The target is a bacterial 2Fe-2S ferredoxin-type domain-containing protein.

Target sequence: MPNQPQVFIANRSLTITVNPAYSLLNNYLMQRIPVQTLCGGKAACGRCRFRVLAGRTHLSPVRPAELARLGETLIAAGWRLSCQSHALRDLTIELPEMDEELEP

Starting binder: SARLRAEMKRIADKFMATGSDEELLADLDRATAPYDDPGPELVFMLDYAVENYPDRANDLFAAFQKNPIYAFFYEAWLALQ

Predicted structure:
């Protein structure tokens, strides 16, 4: 069994290896991957959002705070919060750039 | 967080004394609620149980699997072995 999930960040042409015990946000921060965050992982600001392109079932379940912040429509479209999400298996995602304007 | 790790130990010890899955899951919900990313400490709890309660660690594994959030971290723990 693979010990380390691979996350392909398609819009950055970058693959990283993540530890599933830590949130995706914490994996990014520990590996110095640029990611927007204002609230520090409290699911309040929504800036750590990302969109799943492949491997949606490899992520931890949608948490209540995540659903409250993003809403059903964005979740259905594949959006998740990096601070609330853990990857158990390989993923392909889009991760907004640091200079990308995000909706509040 | 050292505080959350200490709490994980206390909750594990209590579960081994009571055998109550419902109390375990409620204790975990309460202890983790203030923390943004309690995953590492949940994984730590499973390591702690194997080390300190090898004959009963399977009971804790089964209890984790009764809730989708904790079942995910049991699977994360397995992947890290």

All structures and outcomes here are model predictions, and none has been checked by experiment.

The first mutant, A76G in the binder's helix 5, is predicted to diminish binding greatly. Ala76 rests against the target's Pro20, and with glycine there the binder cannot be placed with confidence. Losing the methyl group probably costs both a nonpolar contact and some helix stability. The starting design remains the incumbent.

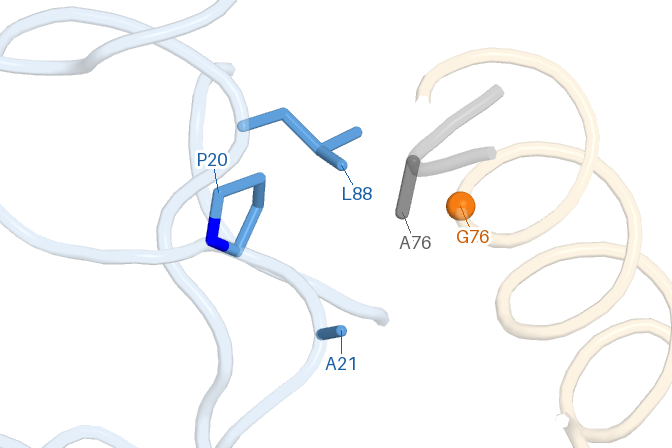
A76G beside target Pro20, Ala21 and Leu88, with the old side chain in gray, the new in orange and target residues in blue. These views use one predicted model apiece and draw its polar contacts as dashes; the text counts only contacts that most of the models share.

T32I with A76V outperforms the start in silico and becomes the incumbent. Val76 keeps the contact with target Pro20 and also reaches Ala21, as suits a larger nonpolar side chain. In the binder's loop, Thr32 has no steady partner, whereas Ile32 makes a backbone hydrogen bond to target Arg63. Binder Asp36 and Pro38 also engage that arginine, although Asp36 loses its salt bridge to target Lys42. Either change, or both, could account for the gain.

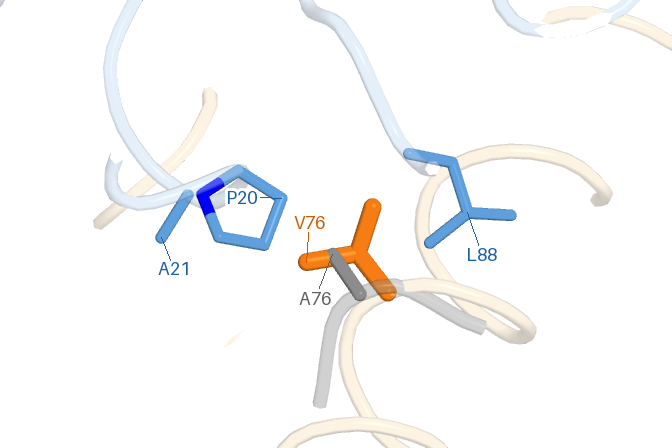
A76V with target Pro20, Ala21 and Leu88.

F73R, in helix 5, is computed to be strongly unfavorable. Phe73 lies against target His86, while the arginine version yields no reliable complex. A flexible, charged side chain is presumably a poor substitute for an aromatic ring next to this histidine.

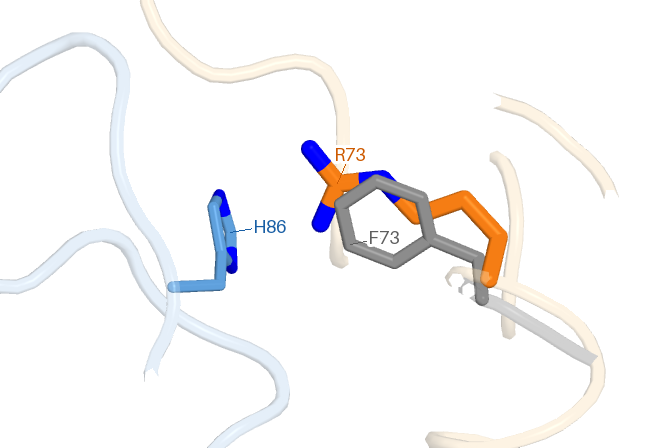
F73R next to target His86.

P38K, in helix 3, underperforms the incumbent in silico. Pro38 sits against target Arg63, but Lys38 finds no lasting partner, and the preceding loop rearranges its contacts, losing the bond from Ile32 to that arginine. Putting a positive charge near Arg63 may hurt, as may giving up proline's rigidity.

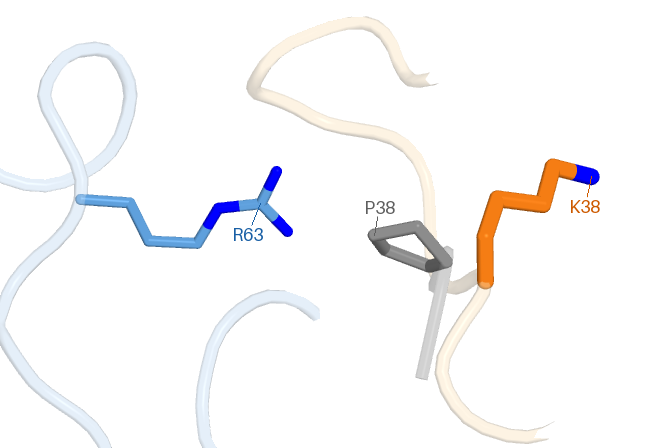
P38K near target Arg63.

Together, D37S and I69V are predicted to diminish binding sharply. Asp37, in the binder's loop, touches target Tyr22 and Ser23 and hydrogen-bonds to Ser23, Asn26 and His86. The shorter serine retains only the bonds to Asn26 and the Ser23 backbone. In helix 5, Val69 only grazes target Pro61, which Ile69 contacts well. The thinner polar network is a plausible cause, but the two changes are not tested separately.

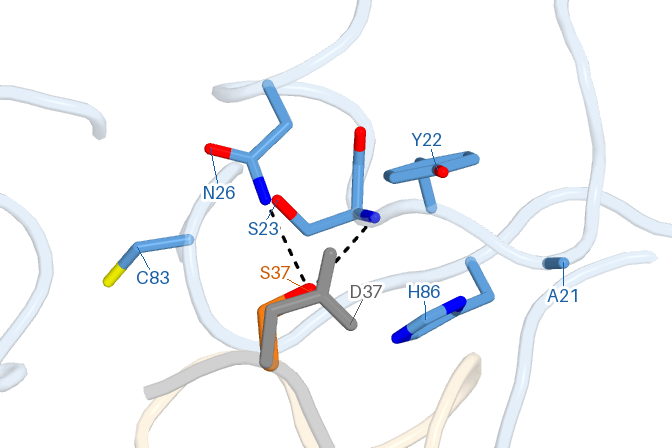
D37S among target Tyr22, Ser23, Asn26 and His86.

The mutant carrying P68E and L80F, both in helix 5, is computed to be highly unfavorable. Glu68 still touches target Pro61, and Phe80 makes fuller contact with target Pro20 and Ala21 than leucine does. Binder Ile32 loses its backbone bond to target Arg63, but the contacts do not really explain so large a drop.

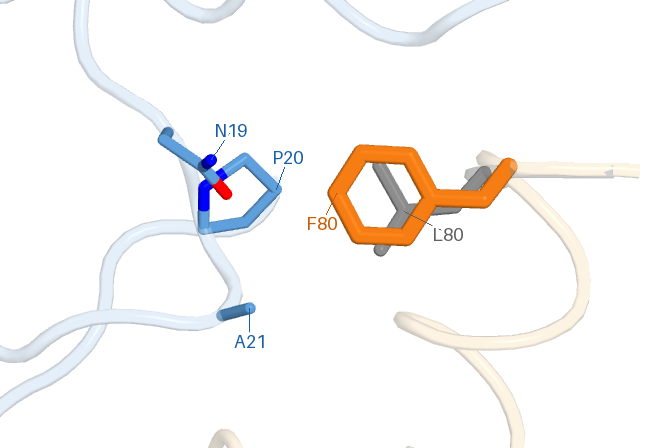
L80F beside target Asn19, Pro20 and Ala21.

Combining I32E with F73T underperforms by a wide margin in silico. Neither new residue holds on to the target, so position 32 loses its bond to Arg63 and position 73 its contact with His86. Binder Asp36 and Pro38 let go of Arg63 as well. The result fits a need for the ring at 73, though Glu32 may share the blame.

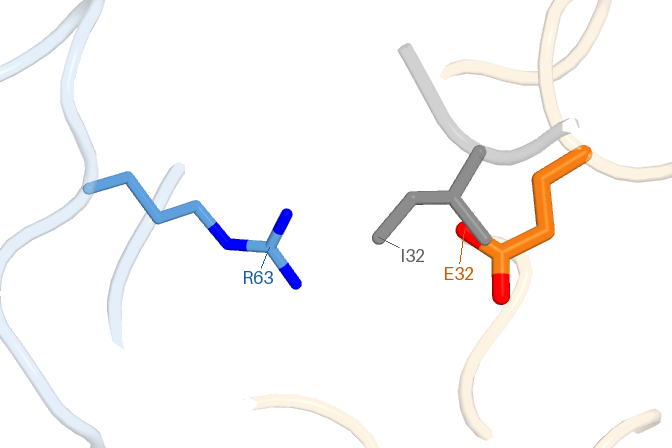
I32E near target Arg63.

For I32R with F72L, the change is predicted to diminish binding severely. In the incumbent, Phe72 of helix 5 nestles among target Leu59, Ser60, Pro61, His86 and Leu88. The mutant has no trustworthy bound structure to compare. Leucine may fill that site poorly, and Arg32 may be repelled by target Arg63, but neither idea is tested alone.

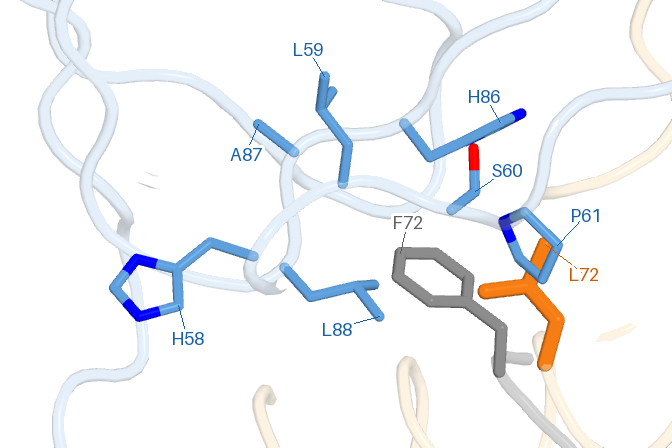
F72L among target Leu59, Ser60, Pro61, His86 and Leu88.

The loop change P34Q is predicted to boost binding, and it joins T32I and A76V in the incumbent. Pro34 only brushes target Lys42, and Gln34 has no steady target contact, so direct interactions do not explain the gain. A change in the loop's flexibility is one possibility.

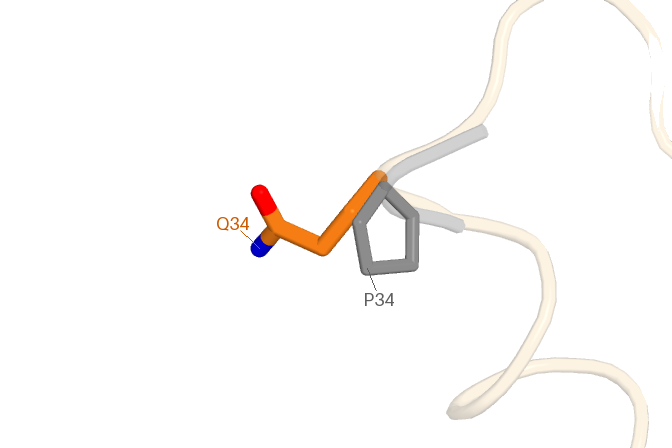
P34Q, with no target residue close enough to be drawn.

F73D heavily underperforms this new incumbent in silico. The ring that meets target His86 is gone, and no convincing docked arrangement emerges. Since both a positive and a negative side chain fare badly here, the likely requirement is a large nonpolar or aromatic surface.

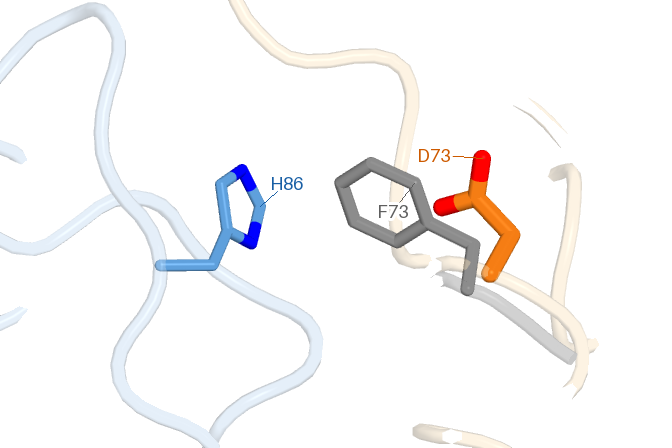
F73D next to target His86.

G39R plus A79H is computed to be very unfavorable. Gly39 in helix 3 lies just within reach of target Ala21 and His86, and Ala79 in helix 5 skims target Asn3 and Leu88. With both enlarged, the binder's placement becomes uncertain. There may be too little room for arginine at 39, although the histidine could also be responsible.

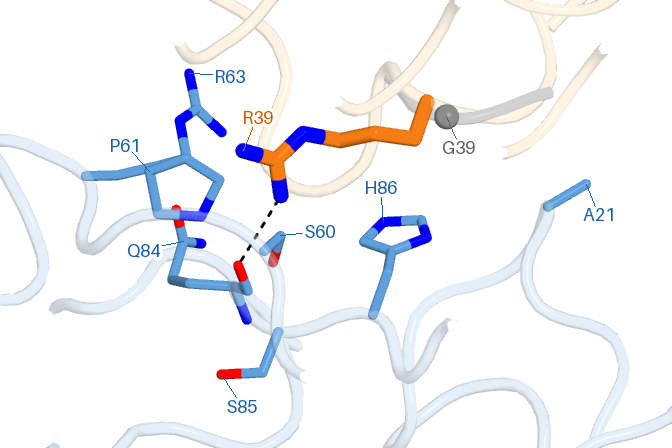
G39R with nearby target residues including Ala21, Arg63 and His86.

Changing two loop neighbors, D36T and D37E, is predicted to diminish binding substantially. Thr36 touches target Gly41 and Lys42 but lacks the backbone bond that Asp36 makes to Arg63. Glu37 still bonds to target Ser23, yet no longer to Asn26 or His86. Binder Tyr35 and Pro38 also lose Arg63. Glutamate preserves the charge, so side-chain length may matter at 37, with the caveat that position 36 changes too.

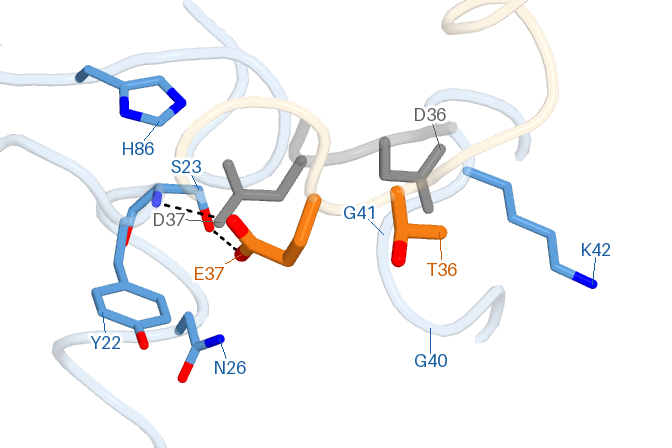
D36T and D37E with target Tyr22, Ser23, Asn26, Gly41, Lys42 and His86.

L80I is computed to be about neutral and is not carried forward. Both side chains make only glancing contact around target Pro20 and the target's N-terminus, which suggests a peripheral position. Binder Pro40 loses its contact with target Ala21 at no evident cost.

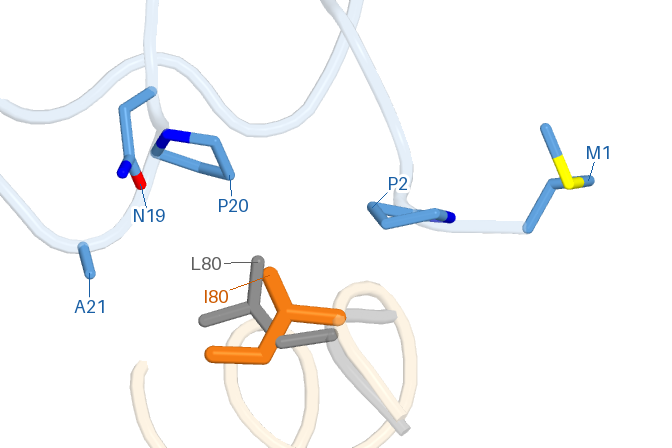
L80I near target Met1, Pro2, Asn19, Pro20 and Ala21.

When D36G accompanies L80I, the mutant underperforms in silico. Gly36 gives up the contact with target Gly41 and the backbone bond to Arg63, and Ile80 has no steady partner. Binder Ile32 and Tyr35 also lose their backbone bonds to Arg63, although Asp37 gains a salt bridge to it. Because L80I alone makes little difference, D36G is the likely cause, perhaps by loosening the loop.

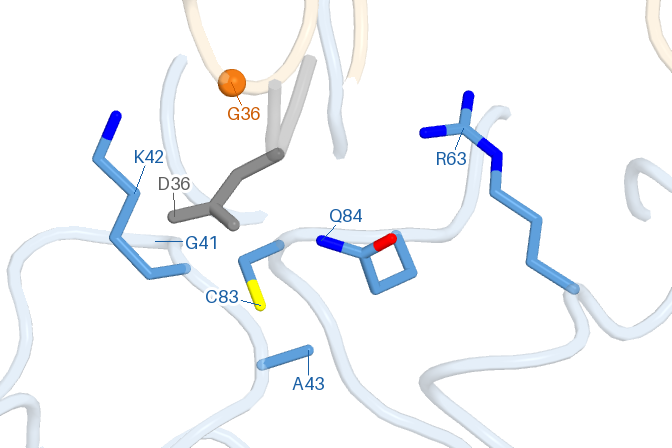
D36G with target Gly41, Lys42, Arg63 and Gln84.

The pair I32Y and P38K is computed to be strongly unfavorable. Tyr32 leans on target Arg63 in place of the former backbone bond, while Lys38 again lacks the proline's contact. Binder Tyr35 and Asp36 lose their bonds to Arg63, and a restored salt bridge from Asp36 to target Lys42 does not rescue the design. P38K probably contributes, given its earlier result, but the tyrosine's share is unknown.

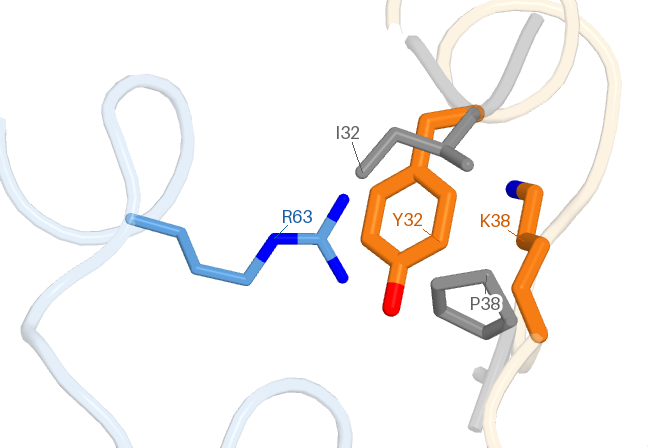
I32Y and P38K around target Arg63.

Q34P with Y35E is predicted to boost binding, and both changes enter the incumbent. Unlike Gln34, the restored proline engages the target, touching Ala65 and making a backbone hydrogen bond to Gln84. Position 35 trades its backbone bond to target Arg63 for contact with Lys42, and binder Ala33 bonds to Arg63 in place of Ile32. Binder Asp36 loses target Gly41, and Asp37 its bond to the Ser23 side chain.

This mutant differs from the earlier T32I/A76V incumbent only by Y35E, which points to glutamate as the useful change when proline occupies 34. Its negative charge may suit the target's lysine, although no salt bridge is seen.

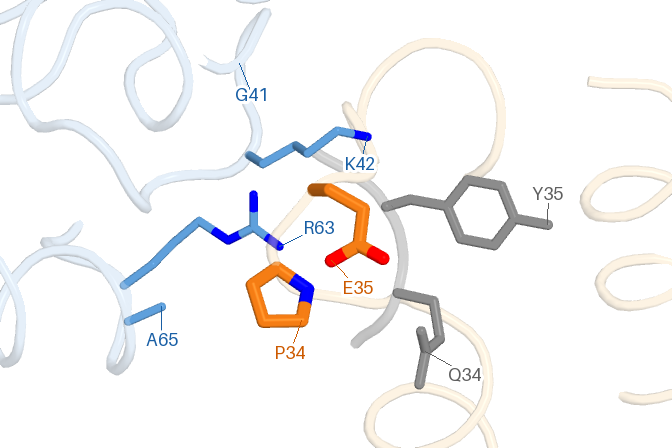
Q34P and Y35E near target Gly41, Lys42, Arg63 and Ala65, with the old binder laid onto the new pose.

V76A with A79M markedly underperforms in silico, by a large margin. Ala76 hardly reaches target Pro20 and Leu88, whereas valine sits against Pro20 and Ala21. Met79 adds contacts with target Pro5 and Leu88, while binder Ile69 loses target Arg63. The result agrees with a preference for valine at 76, though the methionine could carry its own cost.

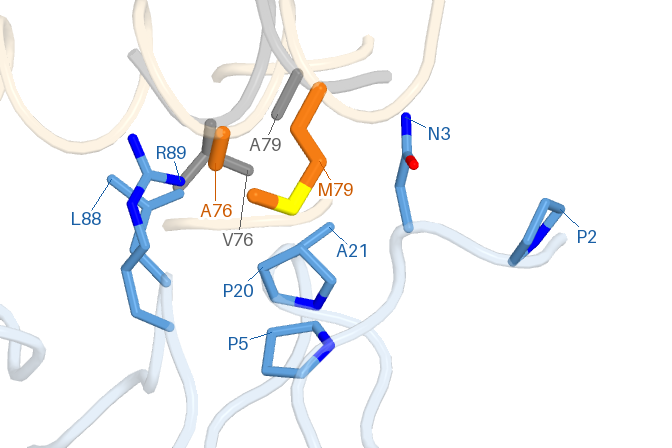
V76A and A79M with target Pro5, Pro20, Ala21 and Leu88.

The best design overall carries T32I, Y35E and A76V, and it far outperforms the start in silico, with a confidently predicted interface.

Final binder: SARLRAEMKRIADKFMATGSDEELLADLDRAIAPEDDPGPELVFMLDYAVENYPDRANDLFAAFQKNPIYAFFYEVWLALQ

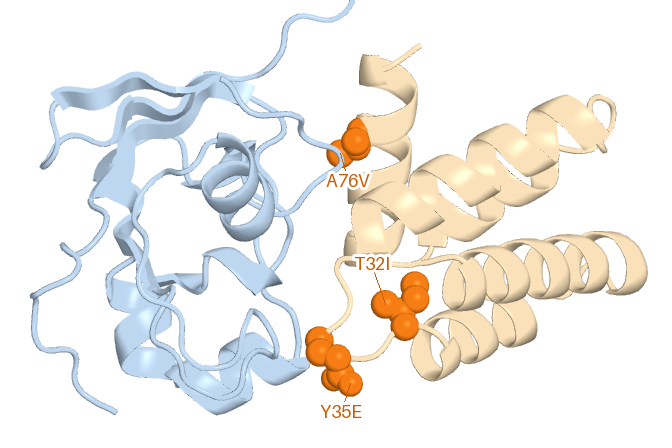
The whole final complex, with the target in pale blue, the binder in pale orange and side chains that differ from the start as orange spheres.

The predictions favor a binder that offers this target a nonpolar helix face and a polar loop. On helix 5, that means aromatic Phe72 in the site around target Pro61, His86 and Leu88, Phe73 against His86, Ile69 against Pro61 and Arg63, and a compact hydrophobic residue such as Val76 over Pro20 and Ala21.

In the loop, they favor the short carboxylate of Asp37 for bonding to target Ser23, Asn26 and His86, an acidic Glu35 beside target Lys42, and a backbone able to hydrogen-bond to target Arg63 and Gln84. Just beyond it, Pro38 meets target Arg63, and Pro40 covers target Ala21 and Tyr22.

The predictions argue against charged residues at 73, lysine at 38, and glycine at 76 and probably at 36. Altering Asp37, shrinking Phe72 and enlarging Gly39 or Ala79 also look risky, though that evidence comes only from paired changes.